# Shaping a nanobody for a ribbon-helix-helix protein

Our target is a ribbon-helix-helix domain-containing protein from Alphaproteobacteria, and our binder is a nanobody.

Target sequence: MTRPVKRSLTLRGHRTSVSLEDDFWRAFREIAEEKELPINALAAEIDAQRDLQAGLATAIRLYVLNHYRNKSAPS

Starting nanobody: QVQLQESGGGLVQAGGSLRLSCVASGRITSSNEMVWFRQAPGKERKFVAAILDDVISYAESVKGRFTISRDNAKNTVHLQMNSLKPEDTAVYYCHSFNIRTKGQYWGKGTQVTVSS

Co-folded model of the target and the binder:
Amino acid sequence: MTRPVKRSLTLRGHRTSVSLEDDFWRAFREIAEEKELPINALAAEIDAQRDLQAGLATAIRLYVLNHYRNKSAPS
Amino acid sequence: QVQLQESGGGLVQAGGSLRLSCVASGRITSSNEMVWFRQAPGKERKFVAAILDDVISYAESVKGRFTISRDNAKNTVHLQMNSLKPEDTAVYYCHSFNIRTKGQYWGKGTQVTVSS
């Protein structure tokens, strides 16, 4: 996995940035596309729902991983 | 296509330890999330632990008792299970998900039984 790269986001009218690896960033954008949401809207939802004082980048990484975990289950 | 093979399951008394291994027979990269799930009889499959590169997470019920680790040279993931309880009894499944390609694979599971 490549090193994190700063990614620009706009949350409720304010610019912010997150440092995310290419694989995480692409997966995050793909999830937003699947959900038919703008990426800033999805990021704002993640930011609003997190209870932790952990950074937004960490919350996005966990969101991506949980999204794909929840799609996988052999029966 | 990746094949996953779990090992290390068995019967152990409460308070004991087991170390599970999952060996991949295909290409596993740092973009592959490796996950342990478990399924108790008559219950839904539940998340236990996951590792992707340096990102590790645990289910609350196993924090402090279980440790996930990865040996990239051997294409192997381990789950060290300490202080085992009867409620840890389940079939433990290894799962691989590639965040880049979206490929996913499951092992057939290994039985862990913890007696009181």

Every structure and effect here comes from computer prediction, and none has been measured. Residues are numbered consecutively along each chain, without an antibody numbering scheme.

How does the starting design sit? It has no reliable placement on the target. It serves as our first parent sequence, the best design so far, from which each mutant is made and against which it is judged.

## 1. I99Y

I99, in the binder's CDR3 loop, has no dependable contacts. Does I99Y reduce the binder's affinity for the target? Yes, predicted affinity falls. The mutant is also unplaced, so contacts cannot tell us why the aromatic ring fares worse.

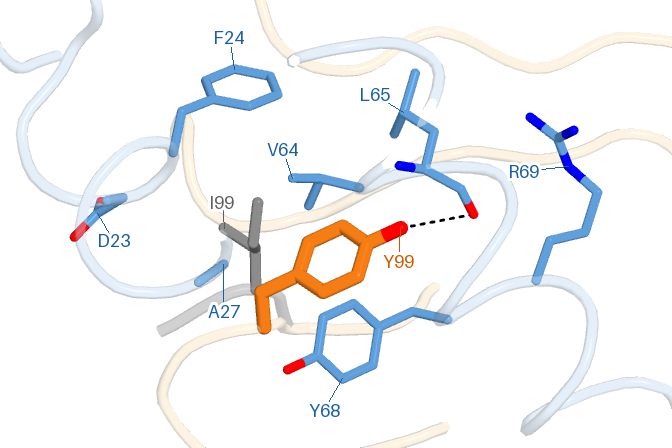
I99Y near target D23, F24 and Y68, with the old side chain gray, the new one orange and target residues blue. Dashes in these pictures mark polar contacts in a single prediction; some don't hold up in repeat predictions, and the text doesn't count them.

## 2. K102V

Binder K102, also in CDR3, has no known partner either. Briefly: K102V and binding? The prediction is that it suffers. A long, positive side chain becomes short and hydrophobic, but the placement stays too uncertain to reveal a cause.

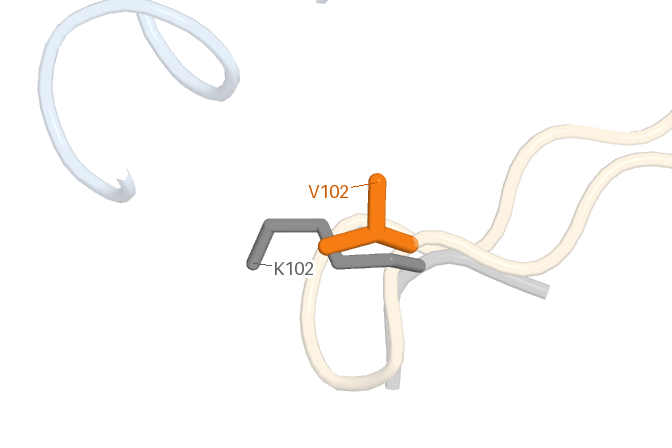
K102V, with the old binder laid onto the new pose and no target residue near enough to draw.

## 3. E33A and I99Y

This mutant removes an acid from CDR1 and puts tyrosine in CDR3, at positions without established contacts. Does it bind less well than the parent sequence? Yes, less well, as modelled. It remains unplaced, and since I99Y loses ground alone, we learn little about E33A.

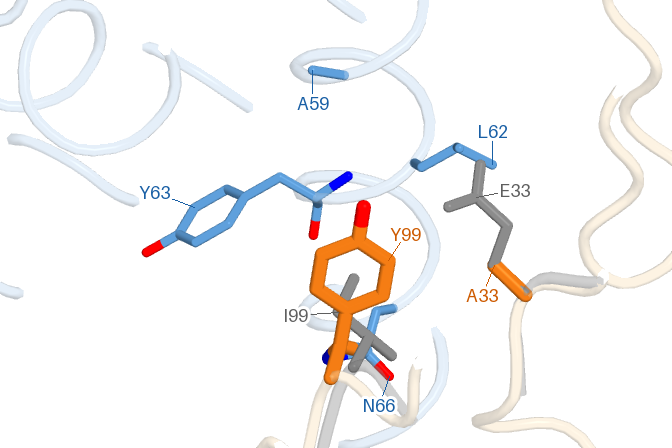
I99Y and E33A, with the old binder laid onto the new pose, near target A59, L62, Y63 and N66.

## 4. I99G

Now the still unplaced I99 loses its side chain altogether. Does I99G lower affinity? Yes, computed affinity drops. Glycine may loosen the loop or remove useful hydrophobic surface, but there is no trustworthy pose to check.

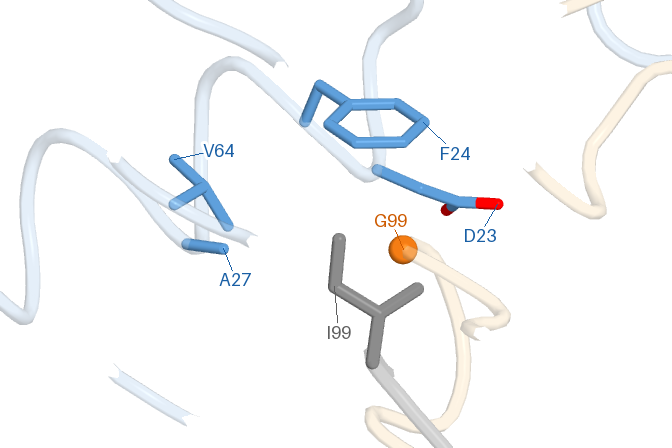
I99G near target D23, F24, A27 and V64.

## 5. L52F

Binder L52 lies in CDR2, with no assignable contacts. What does L52F do for binding? It improves it, in the prediction. The binder now settles, with F52 against target M1, F24 and L65. The larger ring probably finds a foothold on this hydrophobic patch. This mutant becomes the parent sequence.

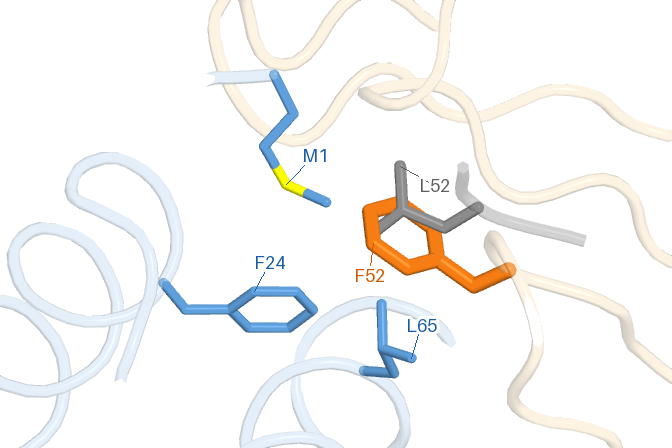
L52F beside target M1, F24 and L65.

## 6. S31L

Binder S31, in CDR1, only grazes target M1 and D23. Does the S31L mutant bind less well than the parent sequence? No, it is predicted to bind better. Leucine rests against both residues, and the extra surface plausibly helps in this setting, although binder V55 loses its contact with target L62. We keep S31L alongside L52F.

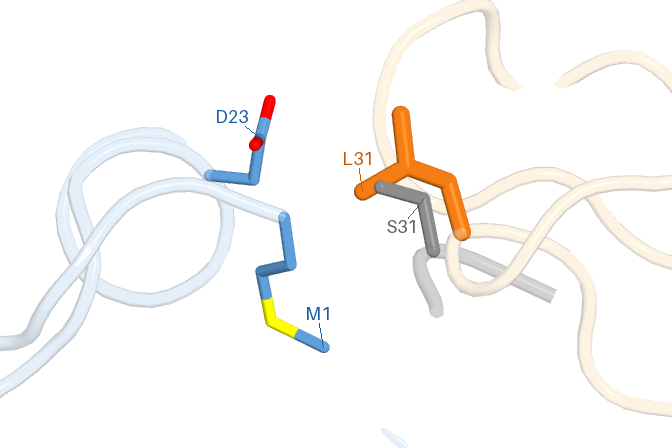
S31L beside target M1 and D23.

## 7. L31S and D53G

Binder L31 leans on target M1 and D23, while D53, in CDR2, just brushes M1. Do L31S and D53G together reduce affinity? Yes, modelled affinity declines. S31 hydrogen-bonds to D23, G53 makes no lasting contact, and binder V55 regains target L62. Lost leucine packing or a floppier CDR2 could be responsible, and this pair cannot separate them. The parent sequence stands.

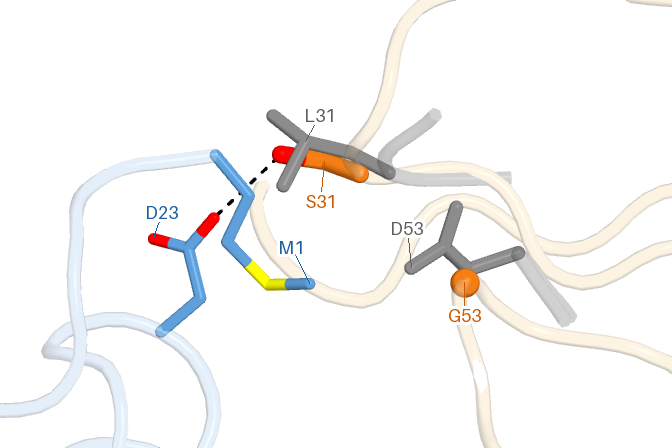
L31S and D53G beside target M1 and D23.

## 8. E33A, F52L and Q104E

Binder E33 lies against target L65 and forms a salt bridge with R69. F52 covers target M1, F24 and L65, and Q104, in CDR3, hydrogen-bonds to target S72. In short: E33A, F52L, Q104E and binding? Computed binding improves.

L52 keeps F24 and L65, while A33 only skims L65 and E104 only skims S72. Binder F37 now meets target S72, A50 meets L65, and D53 comes near the similarly charged E21. In CDR3, I99, R100 and K102 lose their packing against target F24, D23 and Y68, respectively.

How can giving up a salt bridge pay? Perhaps smaller side chains let the binder's flat face sit closer to the target helix, though no single change can be credited. All three go forward, with L31.

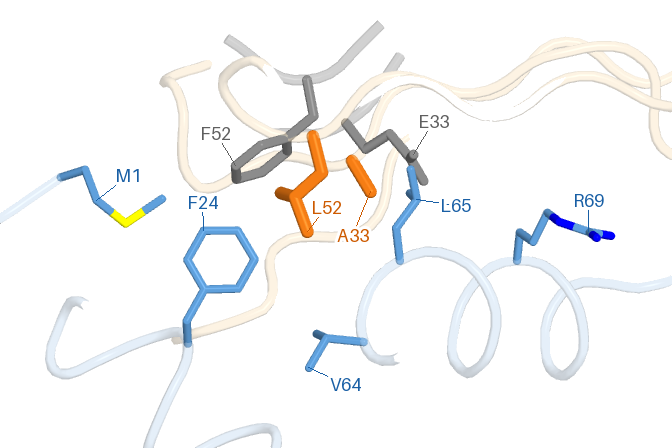
F52L and E33A near target M1, F24, V64, L65 and R69.

## 9. L31F, D53I and S57V

Binder L31 touches target M1 and D23, and D53 touches M1 and F24, close to E21. S57, in CDR2, hydrogen-bonds to target N66. Does the mutant with L31F, D53I and S57V bind less well than the parent sequence? Yes, far less well, by prediction.

F31 spreads over target T2, E21, D23 and F24, I53 keeps F24, and V57 makes only glancing contacts. CDR3 recovers its packing, but binder V35 loses target R69 and K102 loses a hydrogen bond to Y68. Valine cannot replace serine's bond to N66, and the new ring lies beside acids, so either may contribute. We keep none of these changes.

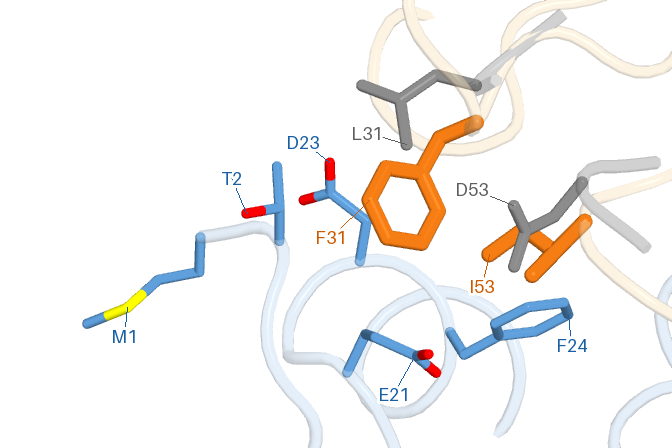
L31F and D53I near target M1, T2, E21, D23 and F24.

## 10. L52Y

Binder L52 nestles against target F24 and L65. Does L52Y weaken affinity? Yes, predicted affinity falls sharply, and the binder no longer has a reliable placement. Phenylalanine was accommodated here earlier, so the hydroxyl is a likely problem: burying it in a hydrophobic patch is costly. The surrounding sequence has changed since then, however, so bulk may matter too.

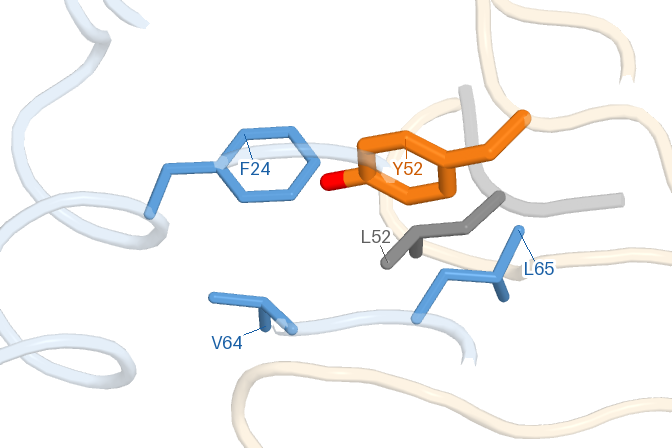
L52Y near target F24, V64 and L65.

## 11. L52I

We start again from L52 and its partners, target F24 and L65. And L52I, what of binding? It is impaired in the model. Isoleucine reaches the same partners, but binder V35 loses target R69 and D53 loses F24. Branching closer to the backbone probably shifts the neighbours, suggesting that shape counts as well as hydrophobicity. Leucine stays.

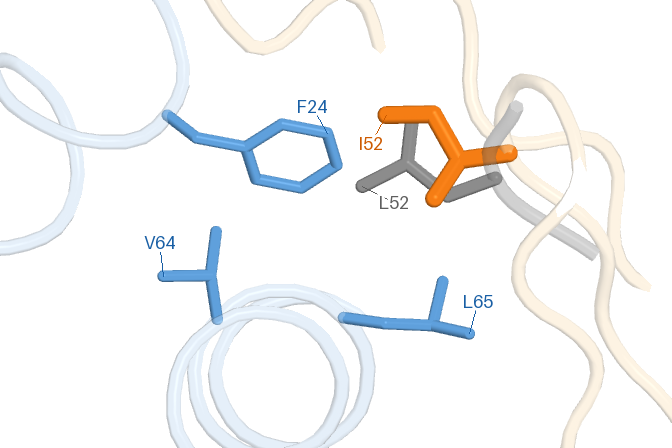
L52I near target F24, V64 and L65.

## 12. F97Y and I99L

In CDR3, F97 rests against target Y68, and I99 against D23 and Y68. Does the mutant with F97Y and I99L bind less well than the parent sequence? Yes, it is computed to bind much less well.

Y97 keeps Y68, and L99 contacts F24, V64 and Y68. Binder S57 gains a hydrogen bond to target R69, while V35 loses R69 and K102 loses its bond to Y68. These modest swaps may disturb the fit around Y68, but the contacts hardly explain so large a drop. Both are dropped.

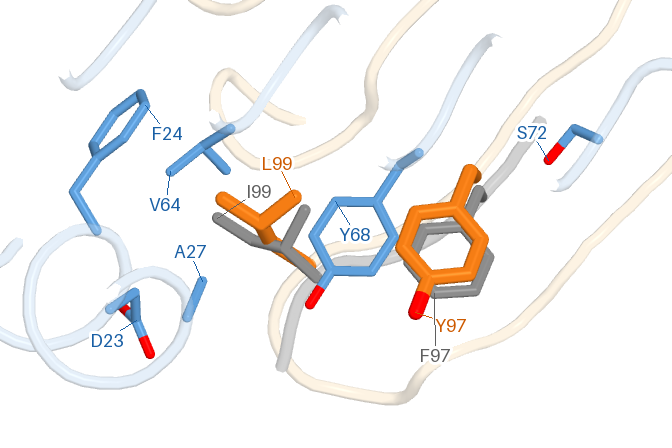
I99L and F97Y near target D23, F24, V64, Y68 and S72.

## 13. L31S and G103E

Binder L31 still lies against target M1 and D23, while G103, in CDR3, has no persistent contact. Do L31S and G103E reduce affinity? No, predicted affinity rises.

S31 hydrogen-bonds to D23, and E103 finds no steady partner. Binder I99 regains target F24 and R100 regains D23, though D53 loses M1 and K102 loses its bond to Y68. Serine may suit the acid and leave room for CDR3. Leucine was favored when position 52 held phenylalanine, so the preference probably depends on the neighbours. Both changes enter the parent sequence.

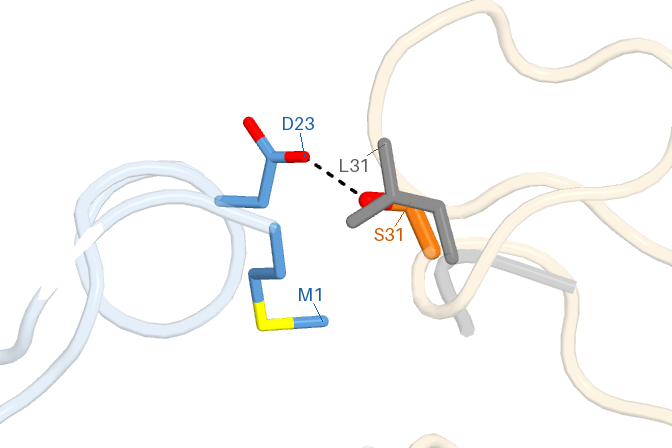
L31S beside target M1 and D23.

## 14. F97N and K102L

Binder F97 sits against target Y68, and K102 forms a salt bridge with target E30. Briefly: F97N, K102L and binding? Predicted binding is badly impaired.

N97 hydrogen-bonds to target S72, and L102 takes up contact with Y68. Binder R45 and W106 reach target P74, and S57 bonds to R69. These additions apparently cannot make up for losing the ring and the charge pair, though we cannot apportion the cost. The parent sequence stands.

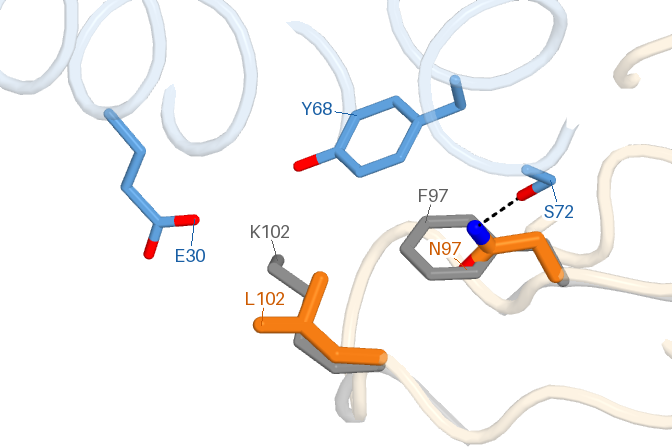
F97N and K102L near target E30, Y68 and S72.

## 15. I56Q

Binder I56, in CDR2, is only lightly in touch with target L62 and L65. Does the I56Q mutant bind less well than the parent sequence? Yes, far less well in the model. Glutamine touches those leucines just as lightly, and binder S57 gains a bond to target R69, so contacts do not explain the loss. Isoleucine may support the shape of CDR2, and it stays.

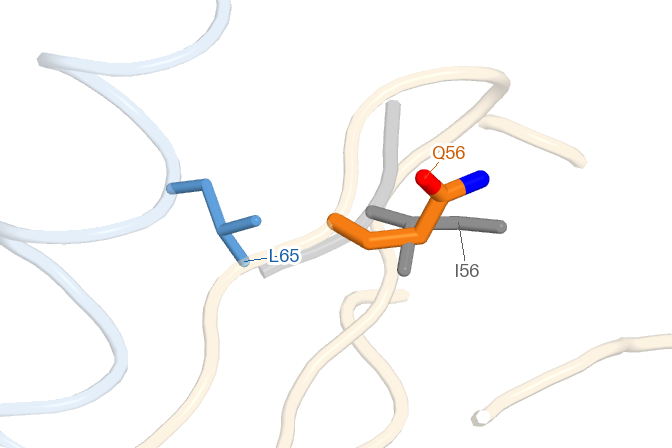
I56Q near target L65.

## 16. E103G

Binder E103 has no regular partner on the target. Does E103G reduce affinity? No, computed affinity holds about steady. Glycine makes no steady contact either. This suggests that the gain in mutant 13 comes mainly from L31S. The parent sequence keeps E103.

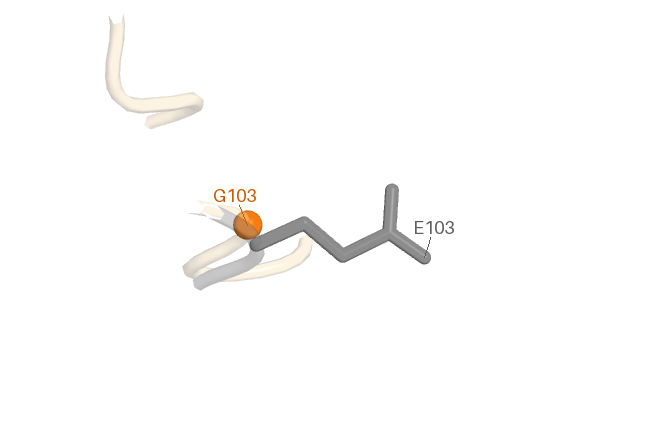
E103G, with no target residue near enough to draw.

## What does this target want?

The best design overall is mutant 13, which is confidently placed and predicted to bind far better than the start. With positions 31 and 52 back at their original residues, it differs only by E33A, G103E and Q104E.

Final nanobody: QVQLQESGGGLVQAGGSLRLSCVASGRITSSNAMVWFRQAPGKERKFVAAILDDVISYAESVKGRFTISRDNAKNTVHLQMNSLKPEDTAVYYCHSFNIRTKEEYWGKGTQVTVSS

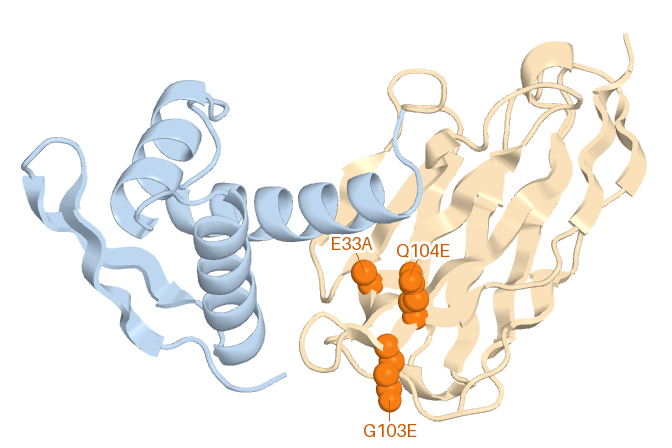
The whole final complex, with the target pale blue, the binder pale orange and side chains that differ from the start as orange spheres.

The predictions favor a closely fitted hydrophobic core over the target's helices. Binder L52 covers target F24 and L65, supported by A50 against L65 and V55 against R61 and L62. Binder F97 meets target Y68, and I99 spans D23, F24, A27 and Y68. The framework joins in, with F47 against target R69 and F37 against S72 and A73.

Around that core, they favor matched polar partners. Binder S31 and R100 engage target D23, and K102 pairs with E30. Small hydrogen-bonding residues complete the rim: binder S30 with the backbone of target M1, S57 with N66, and H95 with S72. Alanine at binder position 33 and glutamate at 104 are favored together, though neither is tested alone, while 103 accepts glycine or glutamate.

What should we avoid? The predictions disfavor tyrosine or isoleucine at binder position 52, glutamine at 56, and, in the starting sequence, tyrosine or glycine at 99 and valine at 102. Mutants that replace F97 or S57 also fare badly, always in company with other changes. Here the predictions favor preserving the core's shape and the rim's polar pairs over simply adding hydrophobic bulk.